Biochemist: The target is a metalloregulator ArsR/SmtB family transcription factor from Rhizobiaceae.

Target sequence: MRDDPGSVFNEPALFLQALANGRRLHVLTLLNQAEWDVTSLAAAVGLSQSALSQHLAKLKAAGLVTIRREAQTIWYRCNSKAVNDILMLLALKFHVPADTSEAA

Starting nanobody, numbered sequentially along the chain: QVQLVESGGGLVQAGGSLRLSCAASGSTSGIDLMGWYRQAPGKQRDFLAVIDTSGSTIYADSVKGRFTISRDNAKNTAYLQMNSLKVEDTAVYYCAAFELLRIGLSYWGQGTQVTVSS

Predicted structure:
């Protein structure tokens, strides 16, 4: 059987696709630091709950977030070291010096 | 508003060691990463190491095994232990701090001189 020569890259590509969105990077940064419920997380990133749920579904499909049910609340978390390492590398590359940011 | 103050620089013979400290003050609750860079005359500022609040680290290959970054979260202080120093390690060493939650804002200290003599 002739194999698809690109198949070894499918999982890495899906991983990167899940991160390739500014809102999802923000969500992952928060979830890497603590558990969040949908209501609090939506407020923190400035999204409606429905918009956040669409992003969380993409992250869950990529295996980047886990859930824990407690009573009526679902708590989301990201414990991925790979995500943490990429977020650190992105900060090192794309940081904005505070003296160049909009000042009051 | 975050201020970073480096200390511990100076003159040291090749093969020696120095420990740099960086104390952060001001609105430090948003600081996620603390790190160290260096700049030799006429060269670009080079990344050395960074550490997050959980103790996860990234090192530049050039210093891996010789330099160790650590952090005391209660004191808002990062440290750089530099061992087996070489003349090419001569540079101004800068502390940096990063606020990932605020679009990756970075804060920089004024730098401390490290001079390694043969």
């Amino acid at each position: 059987m002739r194999d698809d020569p690109g198949s070894v890259f499918n999982e890495p590509a899906l991983f990167l696709q899940a991160l390739a969105n500014g809102r999802r990077l923000h969500v992952l940064t928060l979830l890497n630091q603590a558990e969040w419920d949908v209501t609090s997380l939506a407020a923190a990133v400035g999204l409606s709950q429905s918009a956040l749920s669409q992003h969380l579904a993409k992250l869950k499909a990529a295996g980047l977030v886990t859930i824990r049910r407690e009573a009526q609340t679902i708590w989301y978390r990201c414990n991925s070291k790979a995500v943490n390492d990429i977020l650190m590398l992105l900060a090192l590359k794309f940081h904005v010096p505070a003296d160049t940011s909009e000042a009051a | 508003q975050v201020q970073l103050v480096e200390s511990g620089g100076g003159l040291v013979q090749a093969g020696g060691s120095l420990r740099l400290s960086c104390a952060a003050s001001g609105s430090t609750s948003g600081i996620d990463l603390m790190g160290w860079y260096r700049q030799a005359p006429g060269k670009q500022r080079d990344f050395l190491a960074v550490i997050d609040t959980s103790g996860s680290t990234i090192y530049a290959d050039s210093v891996k095994g010789r330099f160790t970054i650590s952090r005391d979260n209660a004191k808002n202080t990062a440290y750089l232990q530099m061992n087996s120093l070489k003349v090419e390690d001569t540079a101004v060493y800068y502390c940096a701090a990063f606020e990932l939650l605020r679009i990756g804002l970075s804060y920089w200290g004024q730098g401390t001189q490290v001079t390694v003599s043969s």

Structural biologist: Every structure and binding outcome here is computed rather than measured.

Biochemist: The first round changes the binder's Asp52 and Ser56 in CDR2 to Trp, and Ser106 in CDR3 to Lys. Their contacts are unknown, as the starting design has no reliable placement. How would this alter the interaction?

Structural biologist: It's predicted to weaken it. The variant has no reliable placement either, so contacts can't explain why. The starting design remains our template, the best so far.

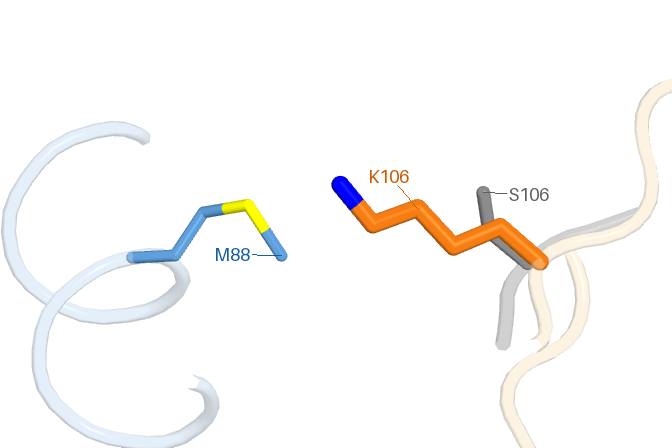
Ser106 to Lys with target Met88, the old binder overlaid on the new pose; old side chains are gray, new ones orange and target residues blue. The close-ups each come from a single predicted structure, whose polar contacts are dashed; the discussion ignores those that don't recur across predictions.

Biochemist: If the binder carried Ile58 to Leu in CDR2, again with no known partners, would binding get stronger?

Structural biologist: No, predicted binding stays about the same. The swap is conservative and the docking still uncertain. Ile58 stays.

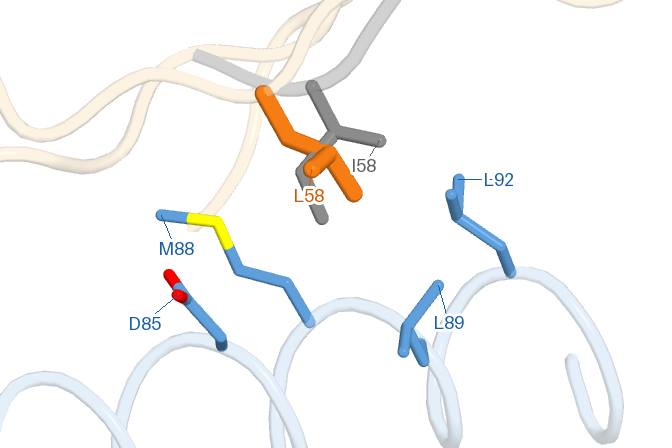
Ile58 to Leu, with target Asp85, Met88, Leu89 and Leu92.

Biochemist: Does Ser106 to Thr alone, its contacts still undefined, give better affinity than the template?

Structural biologist: No, poorer predicted affinity. Thr keeps the hydroxyl and adds a methyl, but without a trustworthy pose the cause is unclear.

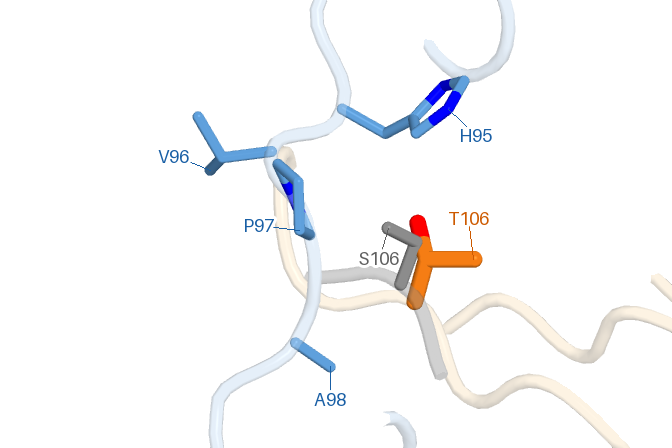
Ser106 to Thr, with target His95, Val96, Pro97 and Ala98.

Biochemist: Ile103 in CDR3 has no established partner either. Suppose I say Ile103 to Pro would impair recognition. True?

Structural biologist: Not true; predicted recognition improves, and this becomes the template. The binder now has a defined pose, though Pro103 makes no consistent target contact. Proline restricts the backbone, so it may steady a useful loop shape.

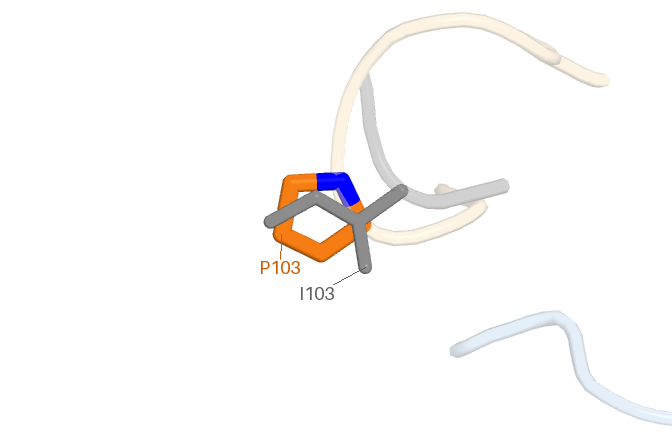
Ile103 to Pro, with no target residue near enough to draw.

Biochemist: In that template, CDR3's Leu105 rests against target Ala98. Would Leu105 to Asp hurt binding?

Structural biologist: Yes, it's predicted to hurt badly, and the pose becomes uncertain. A carboxylate is probably a poor partner for alanine's methyl group.

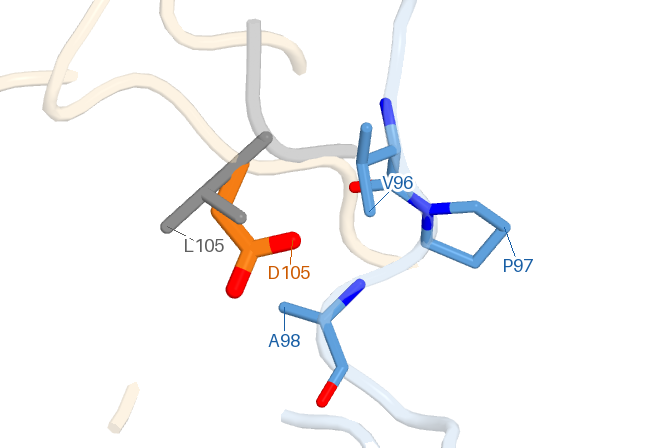
Leu105 to Asp, overlaid on the earlier pose, with target Val96, Pro97 and Ala98.

Biochemist: The binder's Ile58 now lies against target Met88 and Leu89. How would Ile58 to His affect the interaction?

Structural biologist: It should weaken it, and the model no longer places the binder reliably. Leu was tolerated earlier, so this greasy patch seems to prefer an aliphatic side chain to a polar ring.

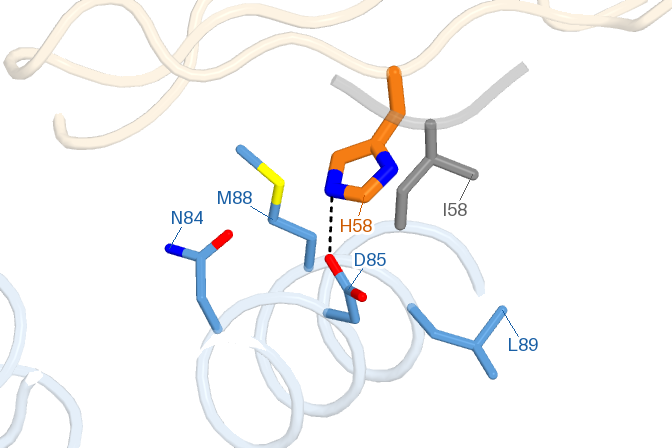
Ile58 to His, with target Asn84, Asp85, Met88 and Leu89.

Biochemist: CDR1's Asp32 hydrogen-bonds to target Gln33, and CDR3's Phe98 touches target Leu92 and His95. With Asp32 to Asn and Phe98 to Ala, would binding get stronger?

Structural biologist: No, it's predicted to weaken sharply, leaving no dependable pose. Asn can still hydrogen-bond while Ala lacks the whole ring, so I suspect lost packing, but the two changes can't be separated.

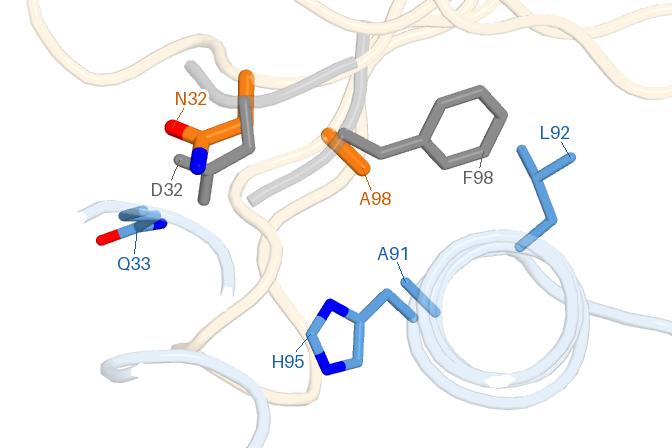
Phe98 to Ala and Asp32 to Asn, with target Gln33, Ala91, Leu92 and His95.

Biochemist: The binder's Leu33, in CDR1, sits against target Met88. Does Leu33 to Arg improve affinity?

Structural biologist: No, predicted affinity is far poorer and the docking uncertain. A long, charged side chain probably fits badly against methionine.

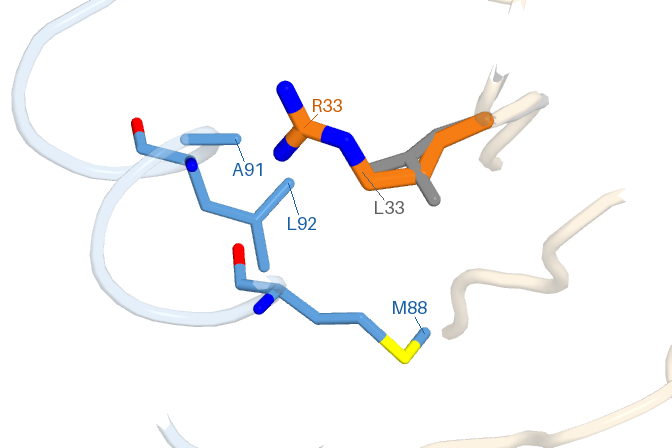
Leu33 to Arg, overlaid on the earlier pose, with target Met88, Ala91 and Leu92.

Biochemist: At that same contact with target Met88, would it be true that Leu33 to Asn impairs recognition?

Structural biologist: True, predicted recognition suffers greatly, again without a reliable pose. Asn is neutral and near leucine's size, so the position seems to need hydrophobic character.

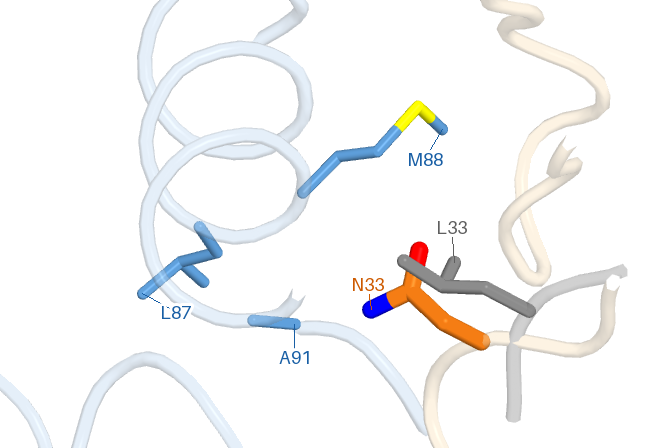
Leu33 to Asn, with target Leu87, Met88 and Ala91.

Biochemist: Now Asp32 to Tyr, where the binder hydrogen-bonds to target Gln33, with Gly104 to Trp in CDR3, whose backbone bonds to that of target Val96. Would they hurt?

Structural biologist: No, they should help greatly, and this is the new template. Tyr32 lies against target Thr29 and Gln33. Trp104 keeps the backbone bond and reaches target Leu25, Leu90, Ala91 and Phe94. The pose shifts: the binder's Asp52 and Thr53 gain hydrogen bonds to target Gln33, while its Leu101 leaves target Thr29. The indole plausibly covers hydrophobic surface that glycine left bare, though neither change is tested alone.

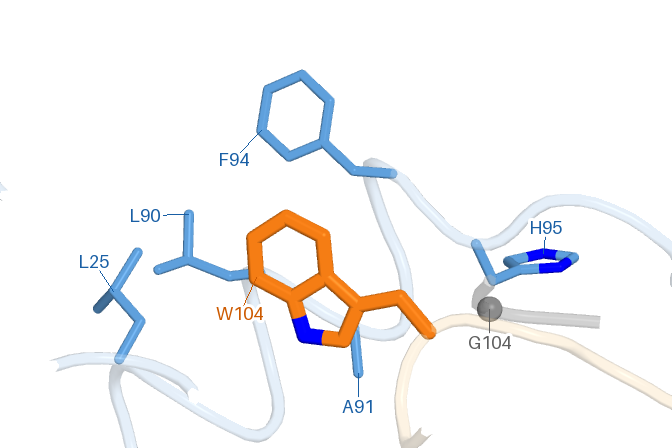
Gly104 to Trp, with target Leu25, Leu90, Ala91, Phe94 and His95.

Biochemist: The binder's Ser56 just grazes target Asn84 and Met88. How would Ser56 to Leu alter the interaction?

Structural biologist: It's predicted to weaken it greatly. Leu56 does press against both, but the binder's Asp52 loses its hydrogen bonds to target Gln33 and Asn84, and its Leu101 loses a backbone bond to target His26. The added nonpolar bulk seems to disturb the neighboring polar network.

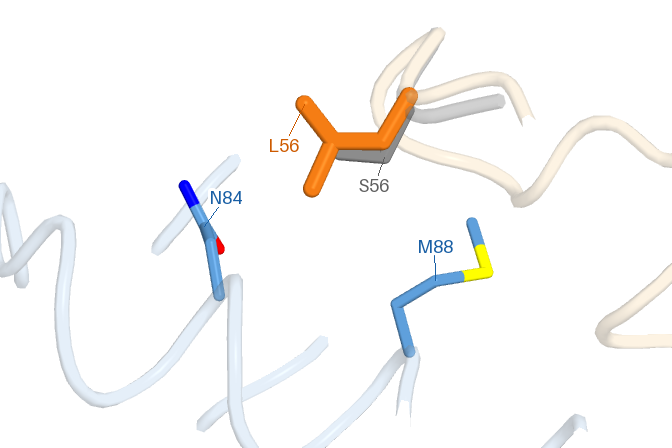
Ser56 to Leu, the old binder overlaid on the new pose, with target Asn84 and Met88.

Biochemist: Asp52 bonds to target Gln33 and Asn84 and also touches target Met88. If the binder carried Asp52 to Tyr, would binding get stronger?

Structural biologist: No, predicted binding is much weaker, with no clear placement. A compact carboxylate can bridge two amides, which a large ring probably can't do in that space.

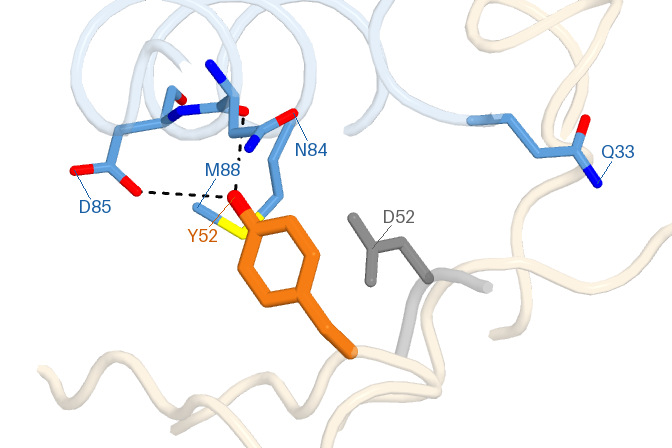
Asp52 to Tyr, with target Gln33, Asn84, Asp85 and Met88.

Biochemist: Take Ser54 to Thr and Ser56 to Asn in CDR2, plus Leu105 to Val. The old residues only brush the target: Ser54 at Gln33, Ser56 at Asn84 and Met88, and Leu105 at Val96 and Ala98. Is affinity better?

Structural biologist: Yes, predicted affinity is better, and all three enter the template. Asn56 hydrogen-bonds to target Asn84, Val105 settles against target Ala98, and Thr54 skims target Asn32, Gln33 and Arg77. The binder's Leu101 loses its backbone bond to target His26. Pairing two amides may suit position 56 better than leucine's packing did, but the credit belongs to the set.

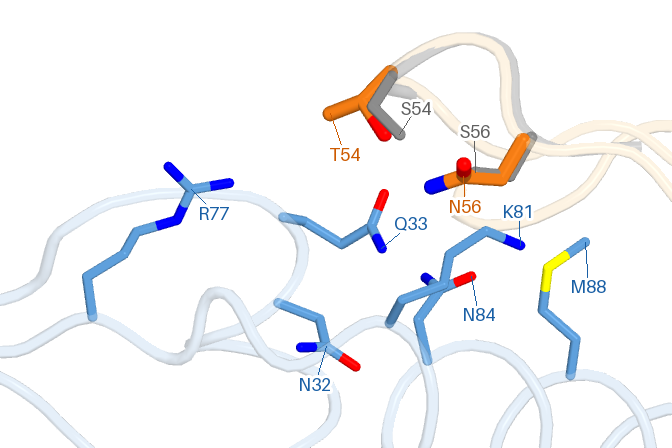
Ser56 to Asn and Ser54 to Thr, with target Asn32, Gln33, Arg77 and Asn84.

Biochemist: In CDR3, Leu101 lightly touches target His26, Leu30, Trp36 and Ala44, and Val105 meets target Ala98. Suppose I say changing both to Pro would impair recognition. True?

Structural biologist: True, the predicted loss is large and the pose uncertain. Proline helped at 103, but two more may distort the loop that pairs with the target's backbone. Either could be responsible.

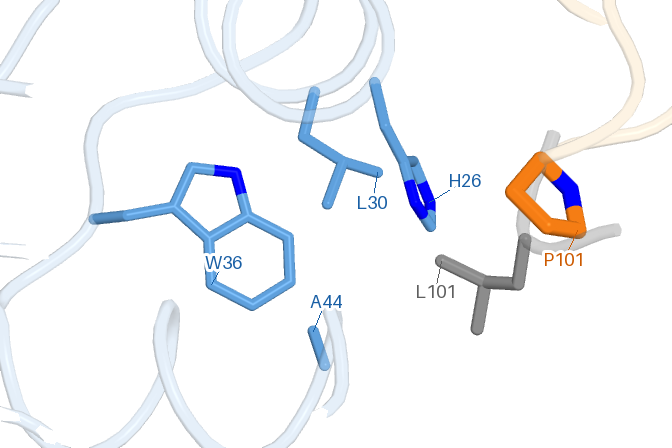
Leu101 to Pro, with target His26, Leu30, Trp36 and Ala44.

Biochemist: Back to the binder's Leu33, still against target Met88. Would Leu33 to Pro hurt?

Structural biologist: Yes, it's predicted to hurt severely. Pro33 has no lasting target contact. The binder's Thr53 and Asn56 lose their packing on target Gln33 and Asn84, respectively, while its Gln1 picks up target Glu102. Along with Arg and Asn, this suggests the site needs both leucine's reach and its nonpolar surface.

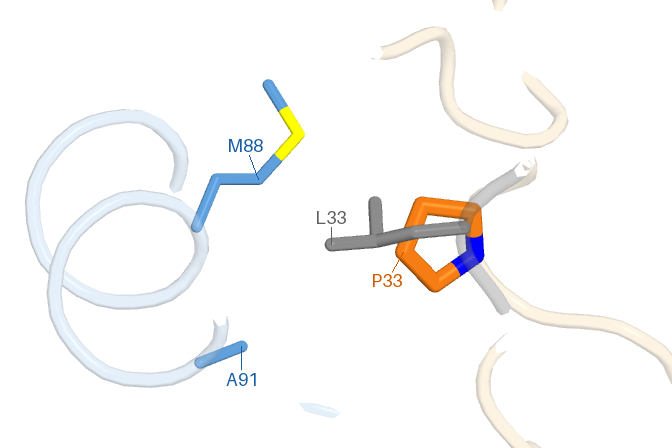
Leu33 to Pro, with target Met88 and Ala91.

Biochemist: In CDR3, Phe98 contacts target Ala91, Leu92 and His95; Leu100 contacts target Thr29, Leu30 and Gln33; and Tyr107 contacts target Ala98. How would Phe98 to Val, Leu100 to Ile and Tyr107 to Phe affect the interaction?

Structural biologist: Predicted binding is about unchanged, so the template stands. Val98 retains only target His95, Ile100 keeps its partners and adds a backbone hydrogen bond to target His26, and Phe107 still meets target Ala98. Gains and losses may cancel, but the ring at 98 seems dispensable in this combination.

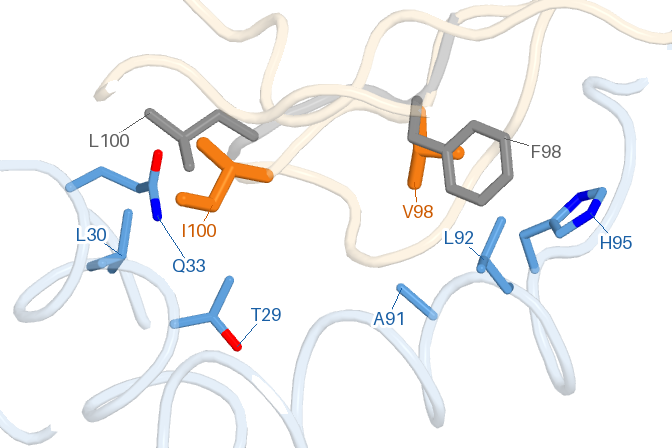
Leu100 to Ile and Phe98 to Val, with target Thr29, Leu30, Gln33, Ala91, Leu92 and His95.

Biochemist: The binder's Tyr32 and Leu100 both lean on target Thr29 and Gln33, and its Asp52 bonds to target Gln33 and Asn84. With Tyr32 to Thr, Asp52 to Leu and Leu100 to Val, would binding get stronger?

Structural biologist: No, it's predicted to weaken greatly, and the placement is no longer reliable. Two side chains shrink and a carboxylate disappears, probably stripping support around target Gln33, though I can't apportion the loss.

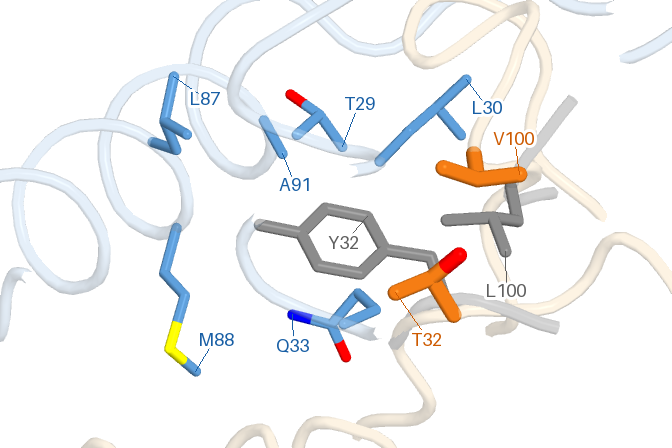
Leu100 to Val and Tyr32 to Thr, overlaid on the earlier pose, with target Thr29, Leu30 and Gln33.

Biochemist: Which design comes out best overall?

Structural biologist: The one carrying Asp32 to Tyr, Ser54 to Thr, Ser56 to Asn, Ile103 to Pro, Gly104 to Trp and Leu105 to Val. It's predicted to bind far better than the start, with a confidently modelled interface.

Final sequence: QVQLVESGGGLVQAGGSLRLSCAASGSTSGIYLMGWYRQAPGKQRDFLAVIDTTGNTIYADSVKGRFTISRDNAKNTAYLQMNSLKVEDTAVYYCAAFELLRPWVSYWGQGTQVTVSS

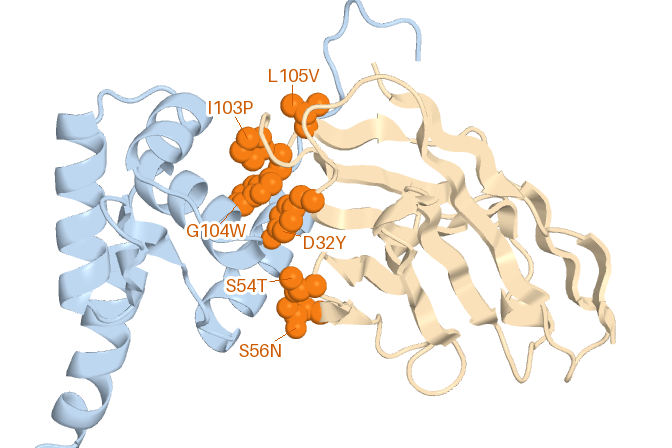
The whole final complex, with the target pale blue, the binder pale orange and side chains that differ from the start as orange spheres.

Biochemist: So what does this target want from a binder?

Structural biologist: The predictions favor nonpolar cover for the target's helical stretch from Met88 to Leu92, supplied by the binder's Leu33, Val50, Ile58, Phe98, Trp104 and framework Phe47. Beside it, they favor compact hydrogen-bonding groups: Asp52 bridging target Gln33 and Asn84, flanked by Thr53 and Asn56. The binder's Tyr32 and Leu100 add packing around target Thr29.

In CDR3, they favor proline at 103, which now touches target His26, and a backbone free to pair with the target's tail: Trp104 with Val96, and Ser106 with Val96 and Ala98. Ser106 also hydrogen-bonds to target His95, and a small nonpolar residue at 105 suits target Ala98.

On the binder, they argue against polar residues or proline at 33, histidine at 58, bulky hydrophobic residues at 52 and 56, aspartate at 105, and prolines at 101 and 105 together.